# Side-chain replacements in a minibinder for a DksA C4-type domain-containing protein

The target is a DksA C4-type domain-containing protein from Vibrionaceae, possibly one domain of a longer chain. Its binding site is mostly helical, a long stretch of leucines, isoleucines and alanines interspersed with polar and charged residues.

Target sequence: MADIATISAVLGSLKTAHDLATIIKTSGNSLEQAEVKFKLADLIYALAEAKMELAKIHGLLIEKDEEIRSLRTQIDEKGNLVYEAPYYWLRNLDAKDGPFCQKCKDVDDLYVRLQKRLSPGIWHCTNCKTNVSDKDYKRGKV

The binder has 71 residues and meets this site with two helices joined by a loop.

Starting binder: SMIAQLEAILRHLDALEVDLRALKRRVYAAFDNDEFNAASRREKASLVAESRRLQAEIDSITRAVEREVAQ

Here is the predicted structure of the unmutated complex.
Amino acid sequence: MADIATISAVLGSLKTAHDLATIIKTSGNSLEQAEVKFKLADLIYALAEAKMELAKIHGLLIEKDEEIRSLRTQIDEKGNLVYEAPYYWLRNLDAKDGPFCQKCKDVDDLYVRLQKRLSPGIWHCTNCKTNVSDKDYKRGKV
Amino acid sequence: SMIAQLEAILRHLDALEVDLRALKRRVYAAFDNDEFNAASRREKASLVAESRRLQAEIDSITRAVEREVAQ
């Protein structure tokens, strides 16, 4: 749980900043101008430390997202992802699973299962709200 | 005045501490429960967004302090 220790460091740096701001507020009129400026610089340093530790936490959260994205890319690279316009399928052995929304896959790297509409050949994505038609779609006859 | 600016800075620091303690609890829960479902993915994305927002709040406080140094 090294990541939890990093969050506690952020709180510690913020407490240091809070204490410095309190001292300057309560004692600033009795301090020489140079000492006030030194304490303000110490306050800036404490805030920089808090930001640095928070950036480490942000980086750890991003690394988890990248790990998930890499696993999805490995699925794509194994040839399991098959495009048959207007949507994607996942081929698992000799079976196809899907169809999946092309827009969600291409834009957000998400596998979202399309839902059949009442009209044959019309599919709806519940995530991006796009409707797509395949070759089974029939418009009304003229 | 400097006193009014320091009071505003202290209010921002207090609010930031509350938000960071909440973030700490959420990060701890997310890392201790790897069995999260699709909701866990949404929670992790929310944690990324919250950490970025809190960084921006720290930057804002830093700029306020820098203005006091320049005076």
């Amino acid at each position: 749980m090294a990541d939890i220790a990093t969050i506690s460091a952020v709180l510690g740096s913020l407490k240091t900043a809070h204490d410095l701001a309190t001292i300057i507020k309560t004692s600033g009129n009795s301090l020489e101008q140079a000492e006030v400026k030194f304490k303000l610089a110490d306050l800036i340093y404490a805030l920089a430390e808090a930001k640095m530790e928070l950036a480490k936490i942000h980086g750890l959260l991003i690394e988890k997202d990248e790990e998930i994205r890499s696993l999805r890319t490995q699925i794509d690279e194994k040839g399991n992802l098959v495009y048959e316009a207007p949507y994607y399928w996942l081929r698992n052995l000799d079976a196809k699973d899907g169809p999946f929304c092309q827009k969600c896959k291409d834009v957000d790297d998400l596998y979202v299962r399309l839902q059949k509409r009442l009209s044959p050949g019309i599919w709806h994505c519940t995530n991006c709200k796009t409707n797509v038609s395949d070759k089974d779609y029939k418009r009304g006859k003229v | 005045s400097m006193i009014a600016q320091l009071e505003a800075i202290l209010r921002h620091l207090d609010a930031l501490e509350v938000d960071l303690r909440a973030l700490k609890r959420r990060v701890y829960a997310a890392f201790d429960n790897d069995e999260f479902n699709a909701a866990s993915r949404r929670e992790k994305a929310s944690l990324v967004a919250e950490s970025r927002r809190l960084q921006a709040e720290i930057d804002s406080i830093t700029r306020a302090v820098e203005r006091e140094v320049a005076q």

All structures and outcomes here come from computation, with nothing measured in the lab. Each variant is compared with the template, the best design up to that point. Replacements are always in the binder.

## Val65→Arg

What does Val65→Arg do in the second helix? It is computed to be highly unfavorable. Valine rests against the target's Leu40, Leu43 and Ile44, whereas the arginine variant cannot be placed reliably. A long, charged side chain probably suits this greasy patch poorly.

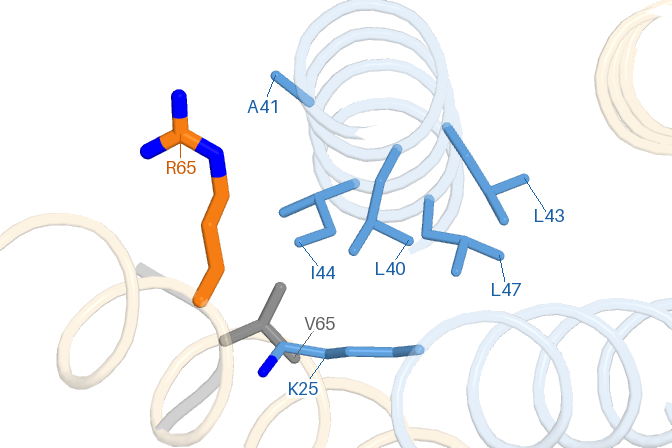
Val65→Arg near target Leu40, Leu43 and Ile44, with the old side chain gray, the new one orange and target residues blue. Each close-up shows one of several predicted models, with close polar atoms joined by dashes; some don't hold up in repeat predictions, and the text doesn't count them.

## Leu23→Phe

How does Leu23→Phe fare in the first helix? It is predicted to boost binding greatly. Leucine only grazes target Leu54, while phenylalanine reaches target Ile57 and Leu61, apparently filling spare hydrophobic space. This variant becomes the template.

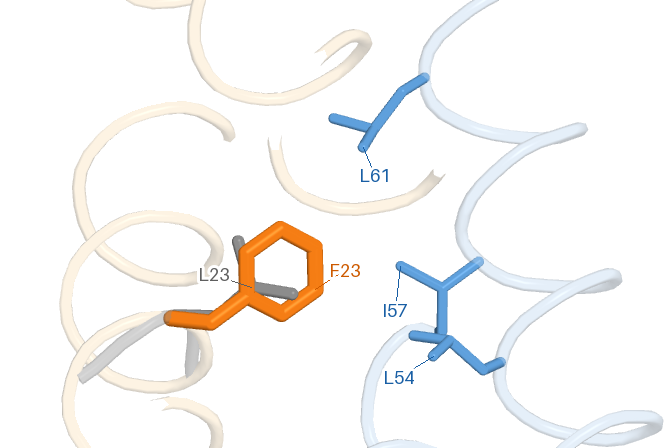
Leu23→Phe beside target Leu54, Ile57 and Leu61, with the old binder overlaid on the new pose.

## Val65→Phe and Glu66→Gly

What about Val65→Phe with Glu66→Gly? The pair is far inferior by the score. Phenylalanine keeps valine's partners, but glycine gives up target Ile44. The ring may crowd the patch, or glycine may loosen the helix.

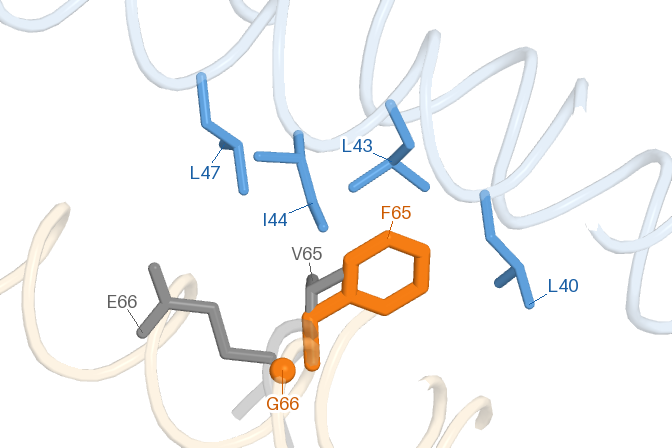
Val65→Phe and Glu66→Gly with target Leu40, Leu43 and Ile44.

## Tyr28→Asp and Val48→Leu

What follows from Tyr28→Asp and Val48→Leu, one in each helix? Predicted binding diminishes sharply. Leucine keeps target Leu61 and Ile62 and adds His58, but aspartate loses tyrosine's hold on target Ile4. That lost nonpolar cover is a plausible cause, though neither replacement is tested alone.

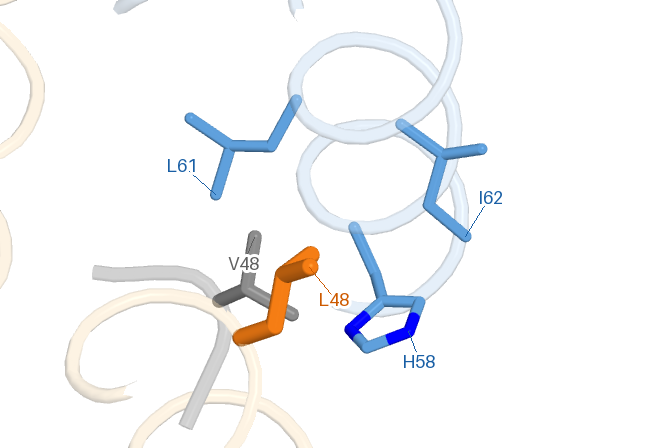
Val48→Leu with target His58, Leu61 and Ile62.

## Leu13→Val

Does Leu13→Val matter in the first helix? It is computed to be unfavorable. Leucine spans target Ala17 and His18, while valine reaches only Ala17, suggesting that length counts here.

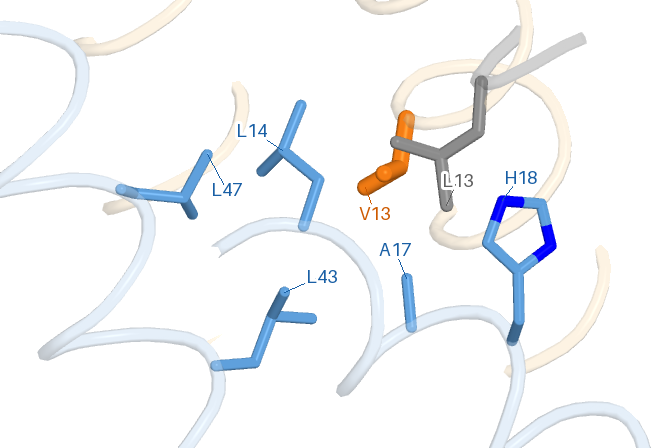
Leu13→Val near target Ala17 and His18.

## Leu10→Tyr

One turn away, what does Leu10→Tyr do? It is predicted to diminish binding. Tyrosine stays against target His18 but trades Ala21 for Thr22, and binder Leu6 loses target Lys25. The ring may be too bulky to sit where leucine does.

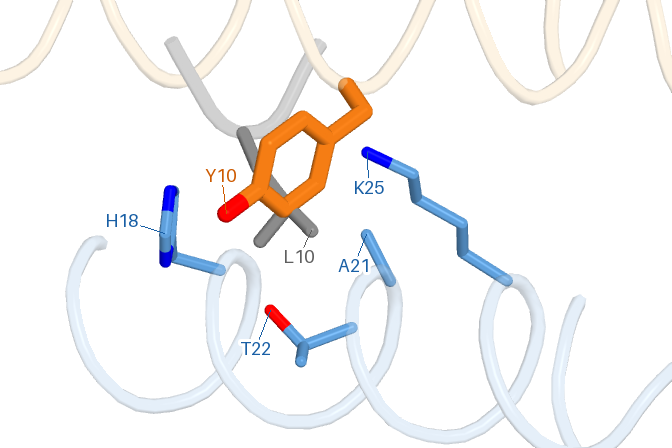
Leu10→Tyr among target His18, Ala21, Thr22 and Lys25.

## Glu66→Asp

How does Glu66→Asp compare? It is about level by the score, so the template stays. The shorter acid only brushes target Ile44, which implies that glutamate's contact there contributes little.

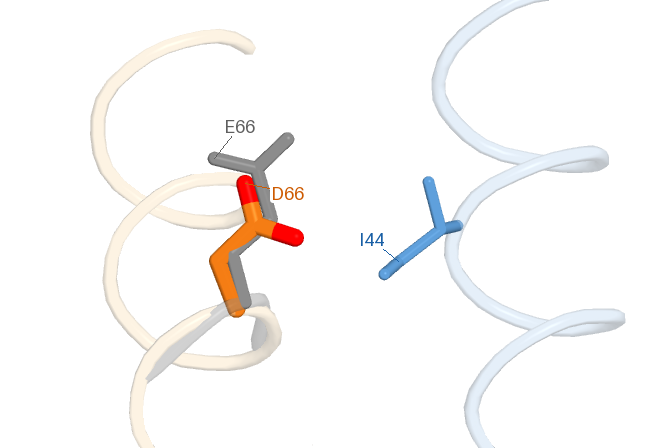
Glu66→Asp beside target Ile44.

## Ala38→Leu and Leu54→Pro

What happens with Ala38→Leu and Leu54→Pro in the second helix? Together they are computed to be very unfavorable. Position 38 still only skims target Leu110, while proline makes fuller contact with the target's own Leu54. However, proline lacks the backbone hydrogen that a helix needs, and a distortion could explain why binder Val27 and Phe31 lose target Ile4.

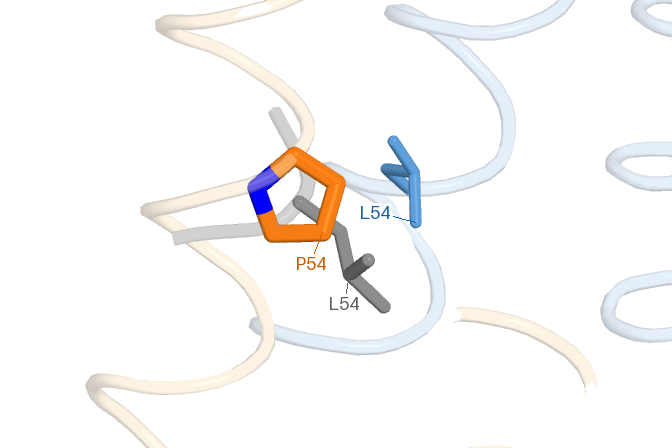
Binder Leu54→Pro next to target Leu54.

## Glu7→Arg and Val48→Leu

Where do Glu7→Arg and Val48→Leu leave the design? It is superior by the score, and both replacements enter the template. Leucine again adds target His58 to Leu61 and Ile62. Arginine still lies against target Lys25, but turns a salt bridge into a meeting of like charges. Fuller packing may outweigh that repulsion, although the credit cannot be assigned to either replacement.

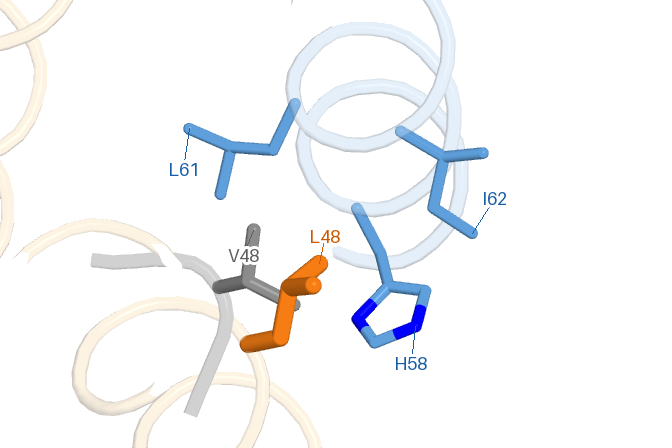
Val48→Leu beside target His58, Leu61 and Ile62.

## Asp32→Ala

What is the effect of Asp32→Ala, late in the first helix? Predicted binding is essentially unchanged, and the template is kept. Neither side chain has a lasting contact with the target.

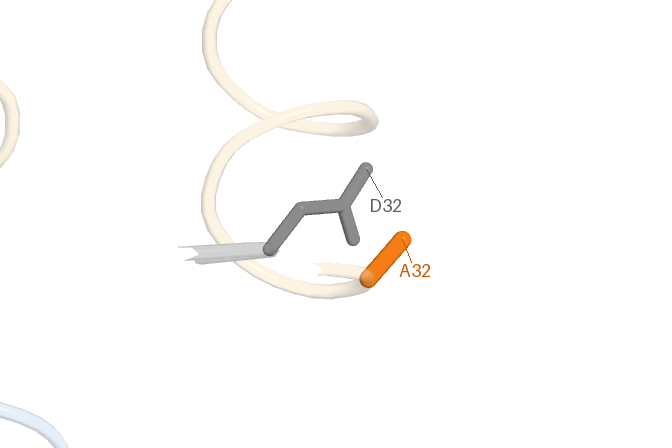
Asp32→Ala, with no target residue near enough to draw.

## Gln55→Ser

And Gln55→Ser, midway along the second helix? It is computed to be neutral and is not adopted. Glutamine lies across target Lys51, Leu54 and Ala55, while serine scarcely reaches the first two. That packing appears dispensable.

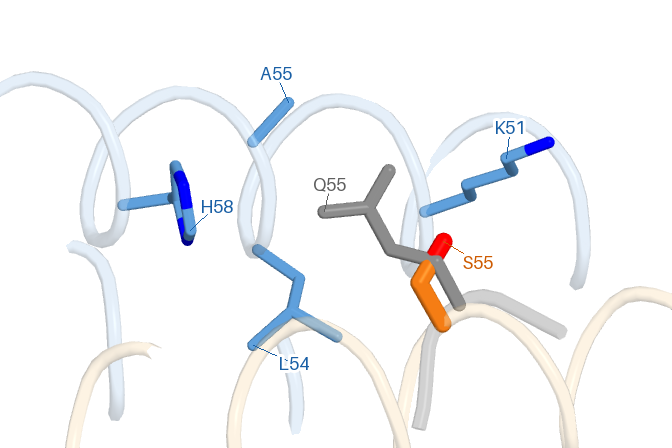
Gln55→Ser near target Lys51, Leu54 and Ala55.

## Phe31→Glu

What comes of Phe31→Glu in the first helix? It is predicted to diminish binding severely. Phenylalanine nestles among target Ile4, Leu60, Leu61 and Lys64, with a backbone hydrogen bond to that lysine. With glutamate, no dependable arrangement emerges, probably because a charge replaces a ring in largely nonpolar surroundings.

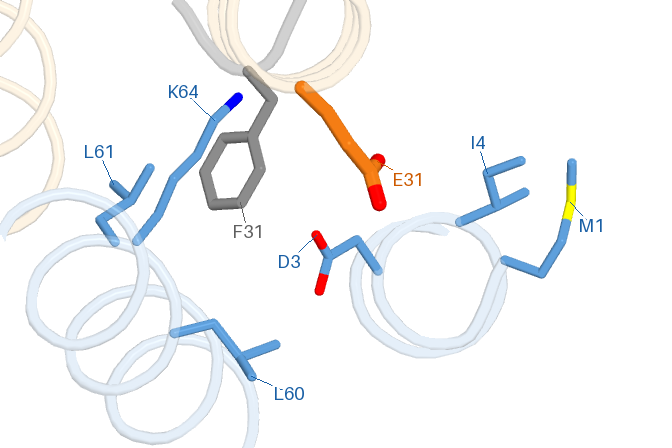
Phe31→Glu among target Ile4, Leu60, Leu61 and Lys64.

## Leu10→Phe and Leu20→Tyr

How does the first helix take Leu10→Phe with Leu20→Tyr? The variant is inferior by the score. Phenylalanine leaves target His18 and Lys25 for target Ala17 and Leu20, while tyrosine leaves target Leu11 and Leu14 for target Leu54. One or both rings may fit less snugly than leucine.

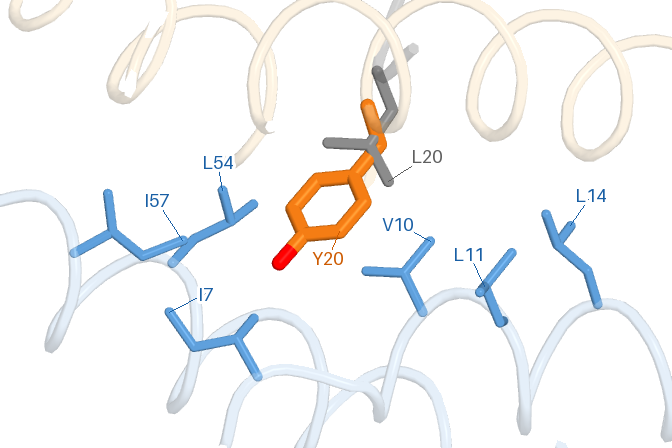
Leu20→Tyr with target Val10, Leu11, Leu14 and Leu54.

## Ala38→Leu

What does Ala38→Leu do alone? It ties by the score and is left out, even though leucine now settles against target Leu110. This points to proline as the problem in the earlier pair, albeit on a different template.

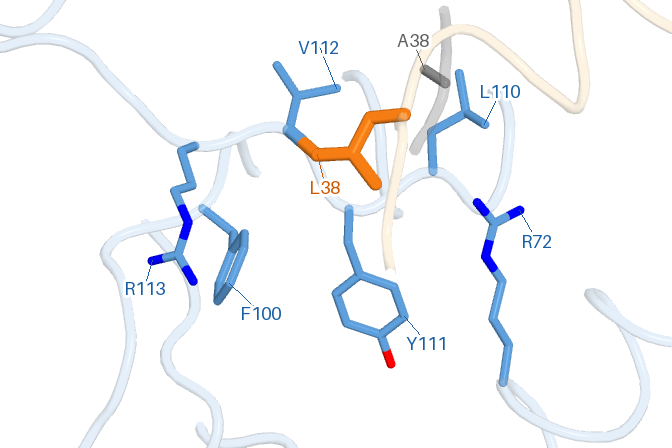
Ala38→Leu near target Arg72 and Leu110, with the old binder overlaid on the new pose.

## Ile3→Gln

What does Ile3→Gln change near the binder's start? It is computed to be unfavorable. Isoleucine lightly touches target Lys25 and Asn29. The variant docks differently, with glutamine against target Ile62 and hydrogen bonds to His58 and Asp65. The slight original contacts do not explain this move.

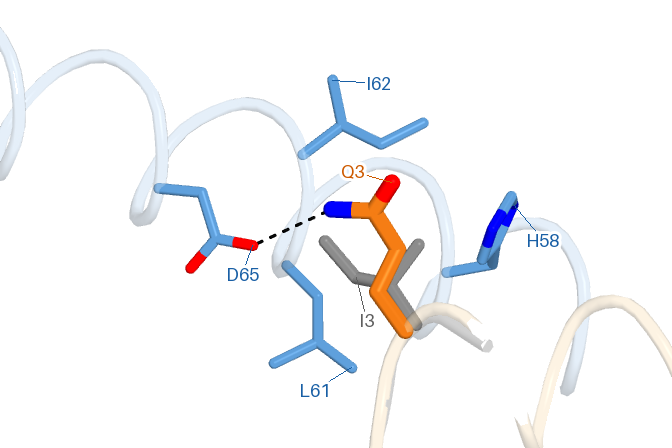
Ile3→Gln near target His58, Ile62 and Asp65, with the old binder overlaid on the new pose.

## Tyr28→Asp and Phe36→Asp

How do Tyr28→Asp and Phe36→Asp fare together? They are far inferior by the score. Position 28 loses target Ile7 and most of its contact with Ile4. In the loop, position 36 exchanges packing against target Ile68, Arg72 and Asp109 for a salt bridge to Arg72, seemingly poor compensation for the missing rings.

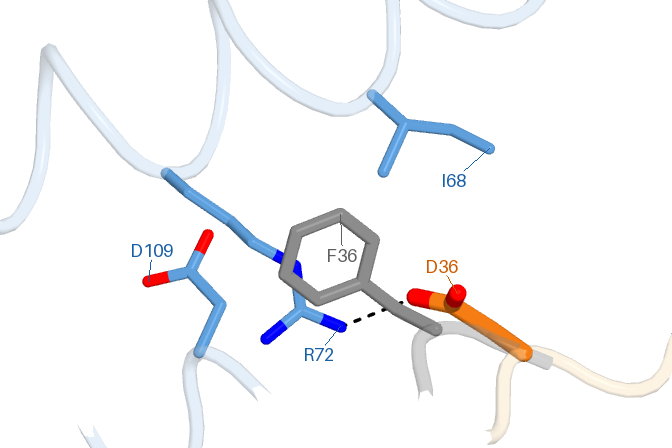
Phe36→Asp with target Ile68, Arg72 and Asp109.

## Phe31→Ile and Ser51→Tyr

What results from Phe31→Ile plus Ser51→Tyr? Binding is predicted to diminish steeply, and the binder finds no well-defined position. Isoleucine may underfill the ring's pocket, or tyrosine may be too large where serine hydrogen-bonds to target His58.

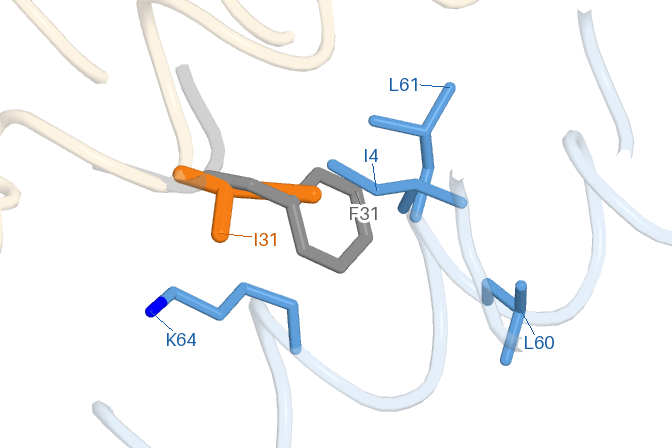
Phe31→Ile near target Ile4, Leu60, Leu61 and Lys64, with the variant overlaid on the template's pose.

## Lys24→Asn and Gln55→Ile

What about Lys24→Asn with Gln55→Ile? This pair is computed to be strongly unfavorable. Asparagine keeps target Ile7 but drops the hydrogen bond to Ser8, isoleucine loses target Ala55, and the binder shifts. Since serine is tolerated at 55, the missing lysine or isoleucine's branched shape is a likelier cause than the lost alanine contact.

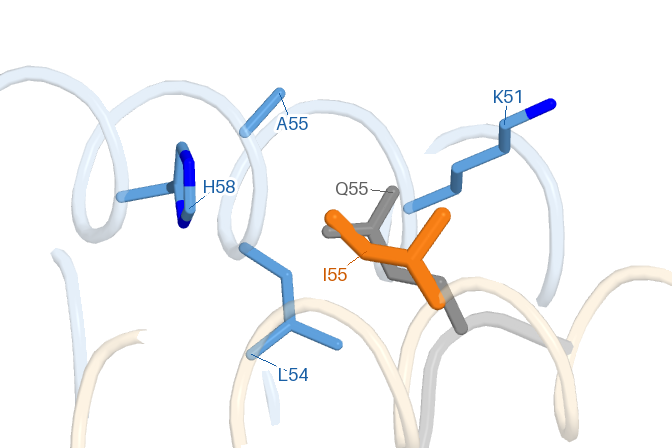
Gln55→Ile beside target Lys51, Leu54 and Ala55.

## Ile61→Trp

How does Ile61→Trp play out in the second helix? It is greatly inferior by the score. Isoleucine leans on target Leu47, whereas tryptophan finds no stable partner, and binder Leu6 loses target Ala21 and Lys25. The large ring probably cannot fit and disturbs nearby packing.

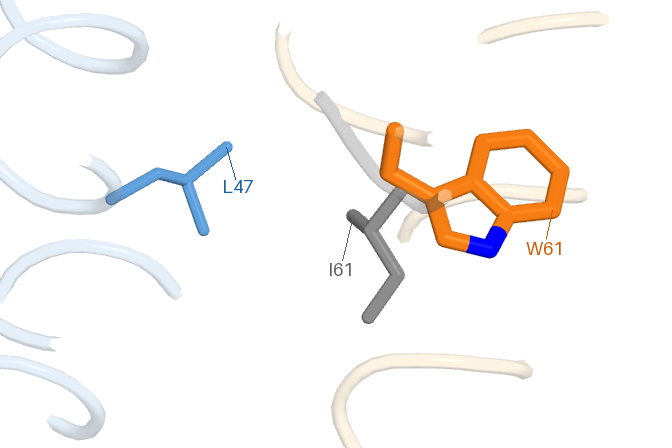
Ile61→Trp near target Leu47.

## What this target wants from a binder

The best design carries Glu7→Arg, Leu23→Phe and Val48→Leu. It is far superior to the start by the score, and its interface is predicted with confidence.

Final binder: SMIAQLRAILRHLDALEVDLRAFKRRVYAAFDNDEFNAASRREKASLLAESRRLQAEIDSITRAVEREVAQ

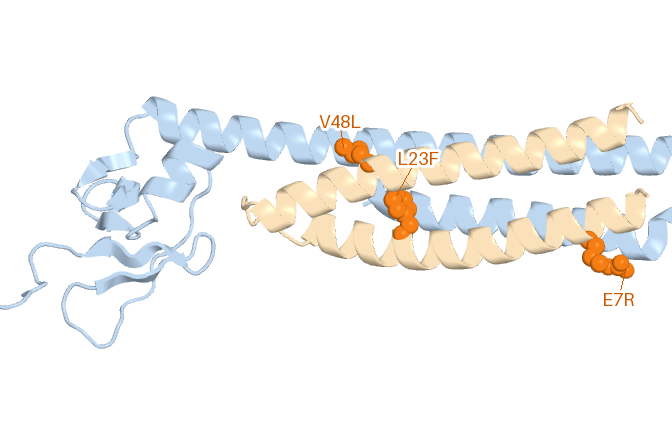
The whole complex, with the target pale blue, the binder pale orange and side chains that differ from the start as orange spheres.

The predictions favor two intact helices with a closely fitted hydrophobic face. Near the loop, they favor aromatic rings: binder Phe23 against target Ile7, Leu54 and Ile57, and binder Phe31 against target Ile4, Leu60 and Leu61. Binder Tyr28, Phe36 and Leu48 also appear useful, as do the hydrogen bonds from Lys24 and Ser51, though that evidence comes from paired replacements.

Toward the binder's other end, the predictions favor aliphatic side chains, namely Leu10, Leu13, Ile61 and Val65. Positions 32, 38, 55 and 66 each tolerate the single replacement tried. The computed results argue against glutamate at 31, arginine at 65, large rings at 10 or 61, a shorter side chain at 13, glutamine at 3 and, probably, proline within a helix.